Client: The target is killer cell lectin-like receptor subfamily F member 1 from Rhinatrema bivittatum.

Target sequence: MNWLQHKGKCYYFSNNTKRSWSGSREDCAERDSQLLVIQDQEEKDFINSQTQRGHHWIGLRIPSPASSWTWVDGSPLNRKLFSMSSSTAGDQCMAVYMHSFDPDSCSNVYNWICQKEAGNM

Starting minibinder: QDLLDMSLEEFAKKIGEYSEQELEFLVEDYKKYHNGEDPNDPNVRHMKKLKERNPVAFNYLKRQYEKQQQ

This is the structural model for those sequences.
């Protein structure tokens, strides 16, 4: 019901439940998936179109000010796609809201987005 | 494009791409921010960031809110 298929990938958008970033990561793992990793501008635009109300966690985290934003799958951050608008506060995670990528405390409870390949549906 | 990192030219182009519902939600966020309501609400905190990062967008929402008060 909550899975959308788009250009070879499937996306799960949580609905009535909110979790911390780590709780969201665990939920995605239980669904044979991972927190969303955005790889190109088309995917970024698609996700923005699907997240009209409320913050949604994605698979991007910066554990300390001295480290860098890291995707959950180890993929490199494409700096042409992301302008690095992060805070210098401690442990921070990335959420999407109203066409914004909004870093916040990883302990906040939000909706979240999981992804997997369409062949795994 | 990311609203918090959107340039003035990008915002002028993009404003018509927001749905009326999305704009109404953002105006509601502005209203809460303006009135000092729910300051720990993530949507209100986002509005504070918008004021600092994209003042053109912030001022657009302010004008929409002010029209509603007239």
């Amino acid at each position: 019901m909550n899975w959308l298929q788009h250009k070879g990938k499937c996306y799960y958008f949580s609905n009535n439940t909110k979790r911390s970033w780590s709780g969201s990561r665990e939920d995605c793992a239980e669904r044979d998936s991972q927190l969303l990793v955005i790889q190109d501008q088309e995917e970024k635009d698609f996700i923005n179109s699907q997240t009209q109300r409320g913050h949604h966690w994605i698979g991007l985290r910066i554990p300390s000010p001295a480290s860098s934003w890291t995707w959950v799958d180890g993929s490199p951050l494409n700096r042409k796609l992301f302008s690095m608008s992060s805070s210098t506060a401690g442990d921070q995670c990335m959420a999407v809201y109203m066409h914004s990528f909004d870093p916040d405390s990883c302990s906040n409870v939000y909706n979240w987005i999981c992804q997997k390949e369409a062949g795994n549906m | 494009q990311d609203l918090l990192d959107m340039s003035l030219e990008e915002f002028a182009k993009k404003i018509g791409e927001y749905s009326e519902q999305e704009l109404e939600f953002l105006v509601e966020d502005y209203k809460k921010y303006h009135n000092g309501e729910d300051p720990n609400d993530p949507n209100v905190r986002h509005m504070k960031k918008l004021k600092e990062r994209n003042p053109v967008a912030f001022n657009y929402l302010k004008r929409q809110y002010e029209k509603q008060q007239q």

Consultant: Every structure and every effect on binding here is a computational prediction, not a measurement.

Client: Is N43R in the binder something I'd regret ordering, binding-wise?

Consultant: No, it improves predicted binding. In helix 3, N43 hydrogen-bonds to the target's H55 and Y97, whereas arginine only grazes Y97. Elsewhere, binder L3 and E22 gain packing against target H99, and binder F25 against Y97, while binder Y18 loses a hydrogen bond to the target's M98 backbone. The benefit may come from that added packing. This variant becomes the reference, the design we build on and compare against.

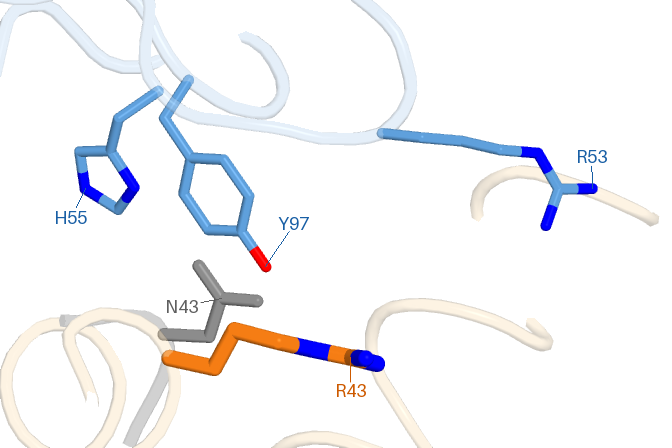
N43R near target R53, H55 and Y97, with the old side chain gray, the new one orange and target residues blue. The close-ups each come from a single predicted structure, whose polar contacts are dashed; some don't hold up in repeat predictions, and the text doesn't count them.

Client: Weaker or stronger: the binder with D2P?

Consultant: Much weaker, by prediction. In the binder's opening loop, D2 rests against target S100 and hydrogen-bonds to the backbone of target F101. With proline, no reliable binding arrangement emerges. Its ring may restrict the loop's backbone unfavourably.

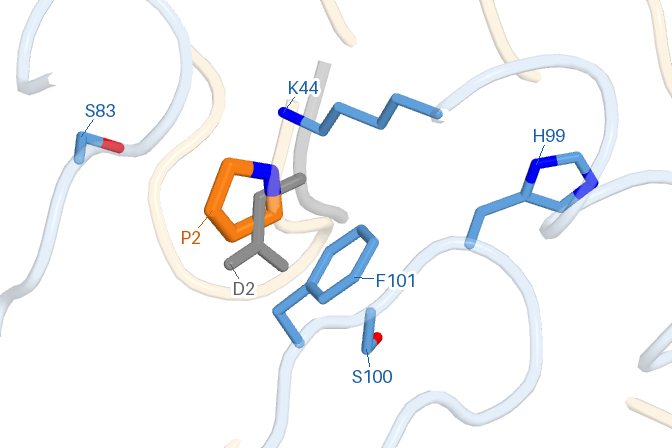
D2P overlaid on the earlier pose, near target H99, S100 and F101.

Client: Is complex formation favoured or disfavoured by R53K in the binder?

Consultant: Neither; the prediction is about the same. Binder R53, in helix 3, only brushes target S85, and lysine finds no lasting partner. Hydrogen bonds appear from binder D5 to target S83 and binder E22 to target Q52, without evident benefit. The reference keeps arginine.

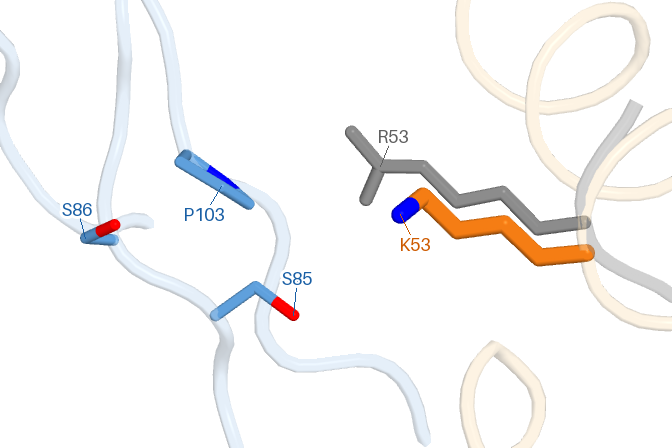
Binder R53K with target S85, S86 and P103.

Client: Is binding lower or higher after D2L?

Consultant: Higher, as modelled. Leucine gives up aspartate's contacts with target S100 and F101 and makes no stable ones itself. The binder shifts: its L3 and L4 lose contacts with target H99 and S100, respectively. In exchange, binder R53 forms a salt bridge with target D102, binder H46 meets target M98, and binder E22 hydrogen-bonds to target Q52. Releasing the loop may let the helices sit better, though proline's result shows that removing aspartate is not enough. The reference is now D2L/N43R.

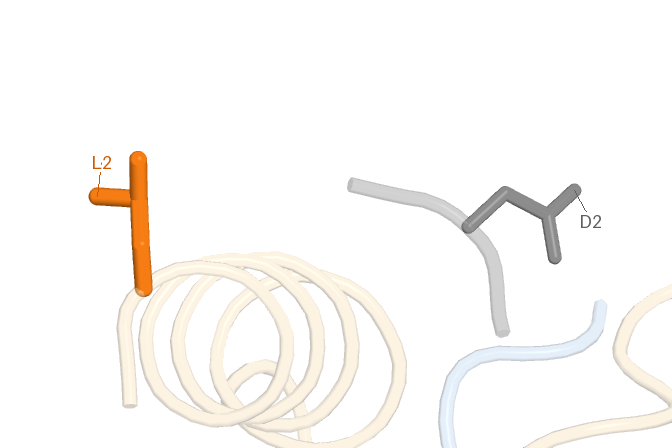
D2L with the old binder overlaid on the new pose and no target residue close enough to draw.

Client: Is this a worse binder after Y18E than the reference is?

Consultant: Yes, it is predicted to bind far worse. Y18, in a binder loop, lies against target H99, and the glutamate variant cannot be placed with confidence. A flexible, charged side chain probably cannot replace the broad face of an aromatic ring.

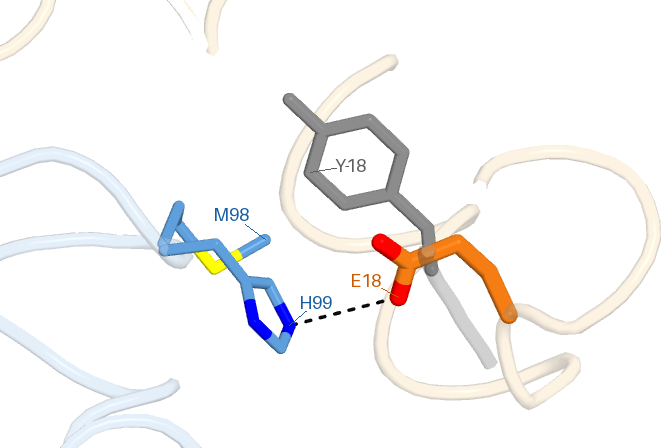
Y18E beside target M98 and H99.

Client: Can you tell me whether Y18T improves affinity?

Consultant: No, computed affinity drops sharply, and the binding arrangement becomes uncertain. Threonine is neutral and keeps a hydroxyl group, but has neither tyrosine's reach nor its ring. Together, the two replacements suggest that the ring's contact with target H99 is what matters.

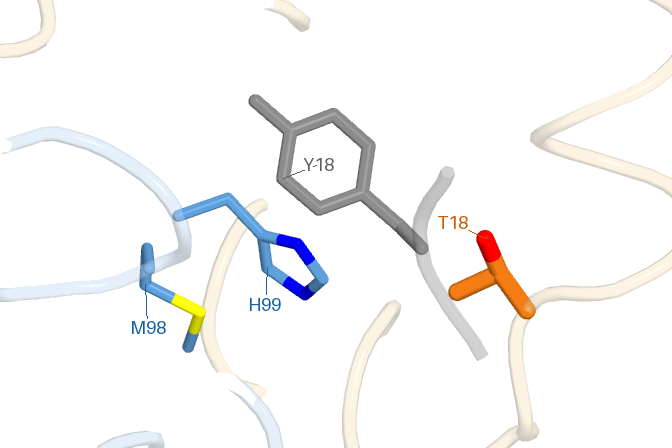
Y18T overlaid on the earlier pose, beside target M98 and H99.

Client: Would I regret ordering P42D?

Consultant: Probably; predicted binding gets much worse. In binder helix 3, P42 nestles against the rings of target H55 and Y110. The aspartate variant has no dependable fit, perhaps because this aromatic patch offers little compensation for stripping water from a carboxylate.

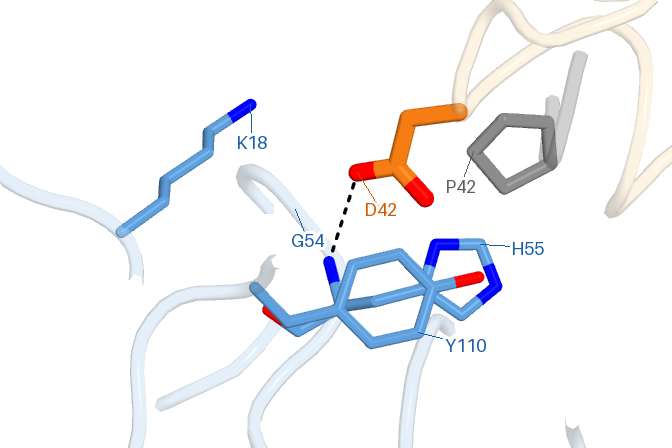
P42D among target K18, G54, H55 and Y110.

Client: Weaker or stronger with P42K?

Consultant: Far weaker in the prediction. Lysine still lies against target H55 and Y110, as proline does, so the contacts don't explain the loss. With both charges faring badly, proline's compact shape or rigid backbone may be the important feature.

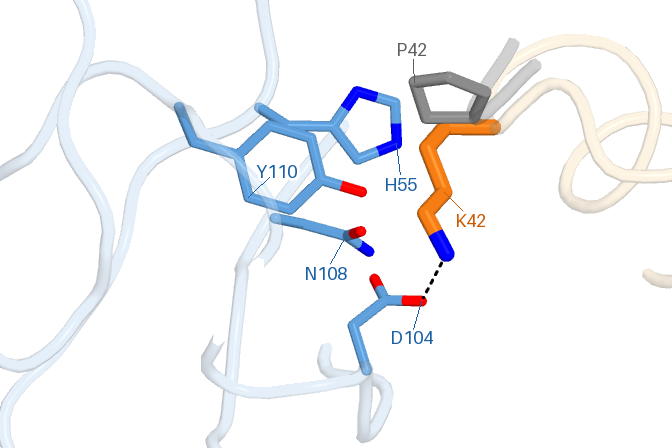
P42K with target H55, D104, N108 and Y110.

Client: Does L26F favour or disfavour complex formation?

Consultant: It is expected to disfavour it strongly. L26, in binder helix 2, makes a nonpolar contact with target M98. Phenylalanine is also hydrophobic, yet leaves the binder without a convincing placement. Its larger, stiffer ring may not fit the space.

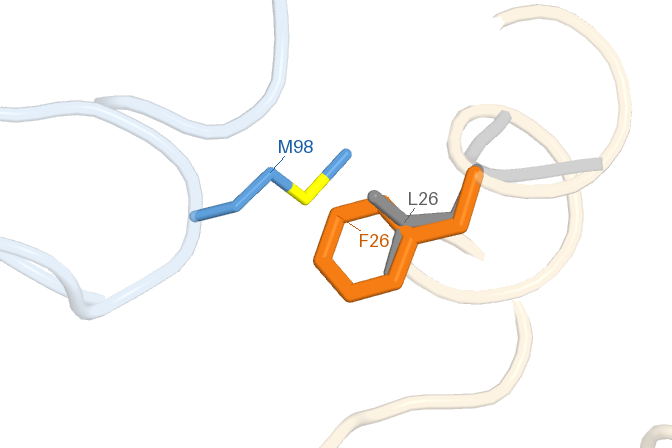
L26F overlaid on the earlier pose, next to target M98.

Client: Is binding lower or higher after R45I?

Consultant: Much lower, as computed. From binder helix 3, R45 forms a salt bridge with target D104 and a hydrogen bond with target Y110. Isoleucine can supply neither, which plausibly explains why no well-defined complex emerges.

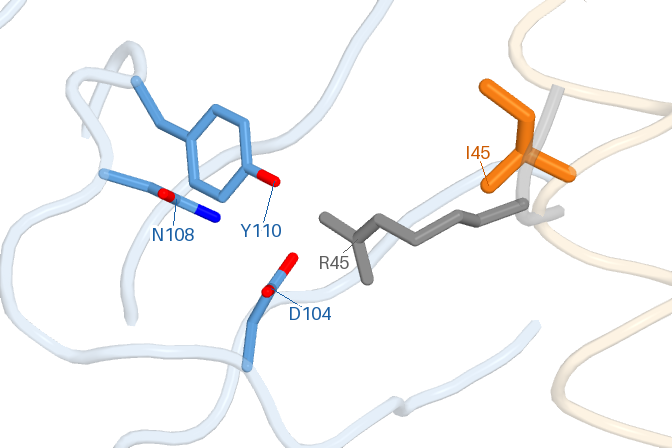
R45I with target D104, N108 and Y110.

Client: Does the binder do worse than the reference after R53N?

Consultant: Yes, modelled binding is worse. In the current reference, binder R53 forms a salt bridge with target D102. The shorter, neutral asparagine holds no consistent contact, and binder H46 also loses its hydrogen bond to target S100. The arginine seems to have become useful with the shift that accompanies D2L.

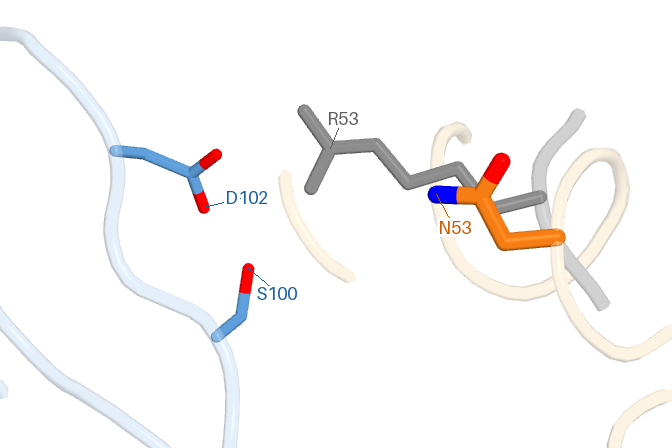
Binder R53N with target S100 and D102.

Client: Does E17P improve affinity for the target?

Consultant: Yes, predicted affinity improves. E17, in the binder loop beside Y18, hardly reaches target H99, whereas proline settles against it. That contact, perhaps helped by a stiffer loop, appears to outweigh the loss of binder E22's hydrogen bond to target Q52. The reference becomes D2L/E17P/N43R.

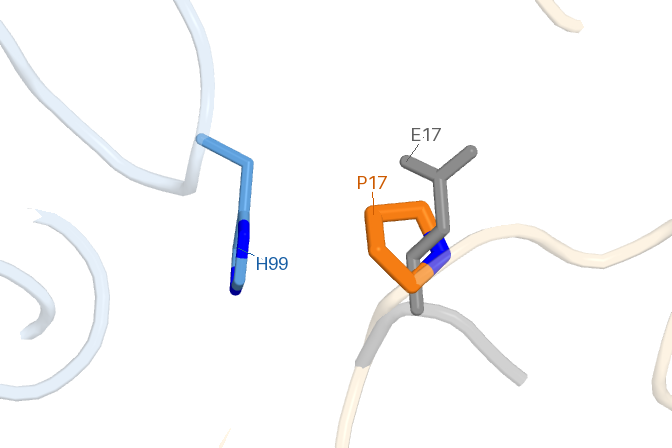
E17P beside target H99.

Client: Is D29N a replacement I'd regret?

Consultant: Probably; expected binding falls steeply. D29, in binder helix 2, hydrogen-bonds to target Y97, and with asparagine the binder's position is unresolved. The two side chains are nearly the same size, so the charged carboxylate may be needed as the stronger acceptor for tyrosine's hydroxyl.

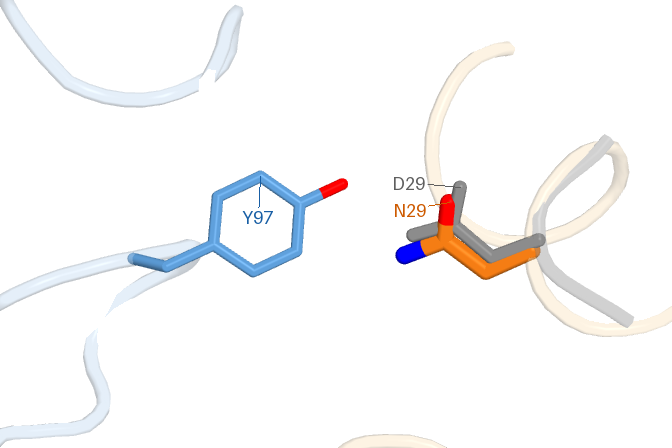
D29N overlaid on the earlier pose, next to target Y97.

Client: Weaker or stronger: the binder with L26A?

Consultant: Much weaker, as modelled. Alanine scarcely reaches target M98. Binder E22 and H46 lose their packing on M98 too, and H46 its hydrogen bond to target S100. New contacts from binder Y18, D29 and K49 don't compensate. With phenylalanine also doing poorly, this site seems to call for leucine's size and shape.

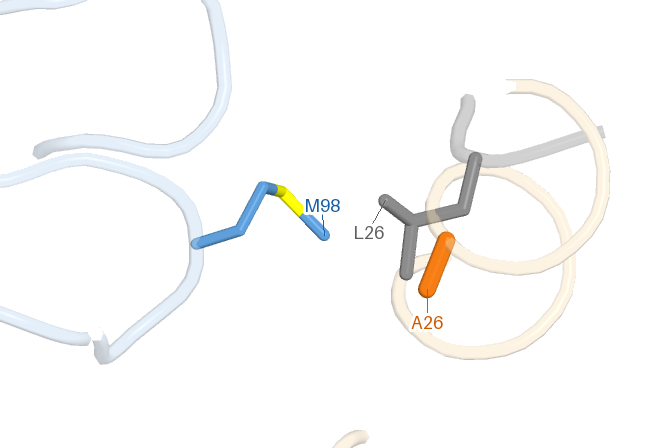
L26A next to target M98.

Client: Is complex formation favoured or disfavoured by E22Q?

Consultant: Neither; it is predicted to be essentially unaffected. At this site in binder helix 2, glutamine preserves glutamate's packing against target Q52 and M98 and its hydrogen bond to target H99. It adds hydrogen bonds to the target backbone at N48 and T51 without a clear gain. The charge looks dispensable, but the reference keeps E22.

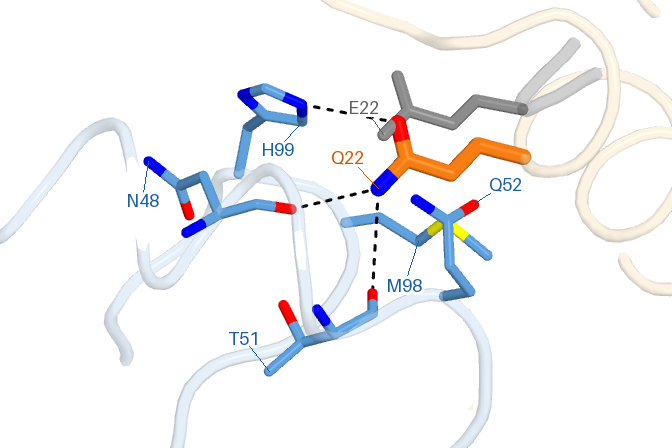
E22Q among target N48, T51, Q52, M98 and H99.

Client: Does binding end up lower or higher with H46I?

Consultant: Far lower, by prediction. H46, in binder helix 3, sits against target Y97 and M98 while hydrogen-bonding to target S100. The isoleucine variant has no trustworthy placement. A branched hydrocarbon probably cannot stand in for a flat ring that both packs and hydrogen-bonds.

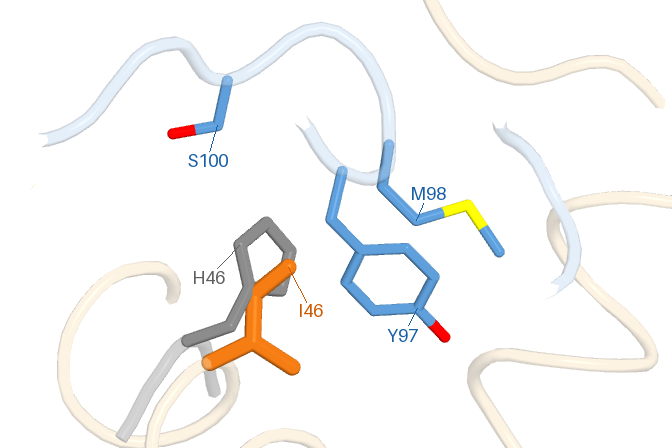
H46I with target Y97, M98 and S100.

Client: Is the E22S variant a worse binder than the reference?

Consultant: Yes, it is computed to bind much worse, with no clear docking arrangement. Serine can hydrogen-bond, but is probably too short to reach target H99 while lying along Q52 and M98 as glutamate does.

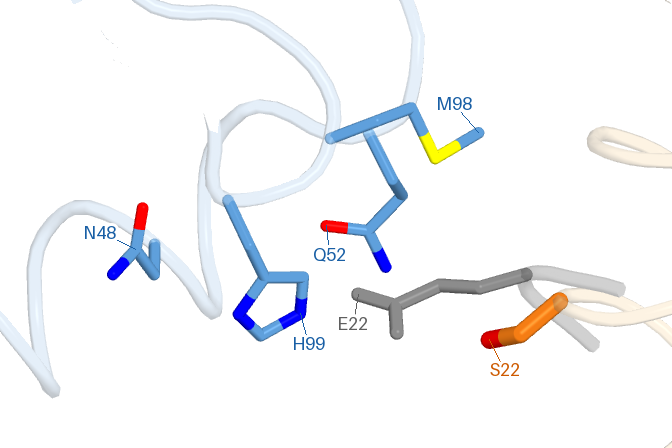
E22S overlaid on the earlier pose, near target N48, Q52, M98 and H99.

Client: Can you tell me whether E22A improves affinity?

Consultant: No, expected affinity drops heavily, and the complex is again poorly defined. Alanine lacks both glutamate's length and the polar tip that meets target H99. Since glutamine is tolerated and serine is not, reach appears to matter more than charge.

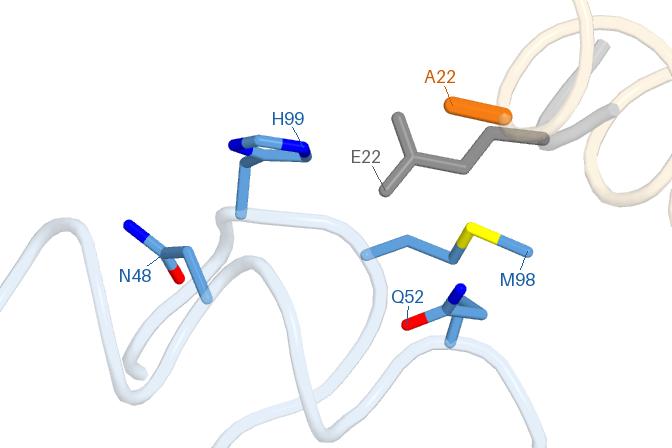
E22A overlaid on the earlier pose, near target N48, Q52, M98 and H99.

Client: Would I regret ordering P42V?

Consultant: Probably; predicted binding is far worse. Valine keeps proline's contacts with target H55 and Y110, but binder H46 loses its hydrogen bond to target S100. Even a small nonpolar substitute fares badly, like aspartate and lysine, which suggests that proline helps set the geometry of helix 3.

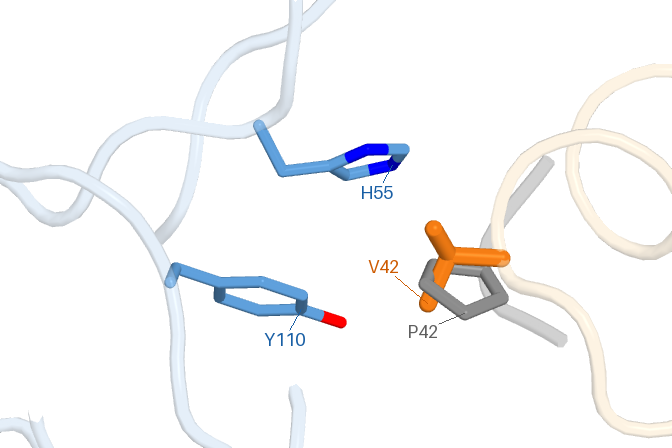
P42V beside target H55 and Y110.

Client: Which design comes out best overall?

Consultant: D2L/E17P/N43R, which is predicted to bind far better than the starting design and has a confidently modelled interface. In this complex, binder R43 hydrogen-bonds to the backbone of the target's R53.

Final sequence: QLLLDMSLEEFAKKIGPYSEQELEFLVEDYKKYHNGEDPNDPRVRHMKKLKERNPVAFNYLKRQYEKQQQ

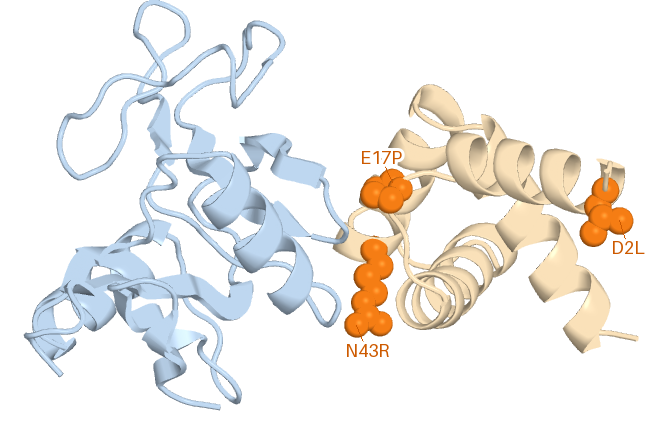
The whole final complex, with the target pale blue, the binder pale orange and the side chains of D2L/E17P/N43R as orange spheres.

Client: What does this target want from a binder?

Consultant: The predictions favour close packing around target M98 and H99. The binder supplies it with the rings of P17 and Y18, a leucine at 26, and a long polar side chain, glutamate or glutamine, at 22. Its F25 also covers target Q52, R53 and M98, though no variant tests that residue. Around target Y97 and S100, they favour the binder's D29 carboxylate and H46 ring, and against target H55 and Y110, a proline at 42. The target's acidic D104 and D102 pair with binder arginines at 45 and 53. Leucine at 2 and arginine at 43 seem to help mostly through how the rest of the binder sits.

They argue against shortening binder residue 22, resizing 26, removing the rings at 18, 42 or 46, neutralising 29, 45 or 53, and putting proline at 2. Extra hydrogen bonds alone are no promise of better predicted binding; side-chain shape and reach appear to count at least as much.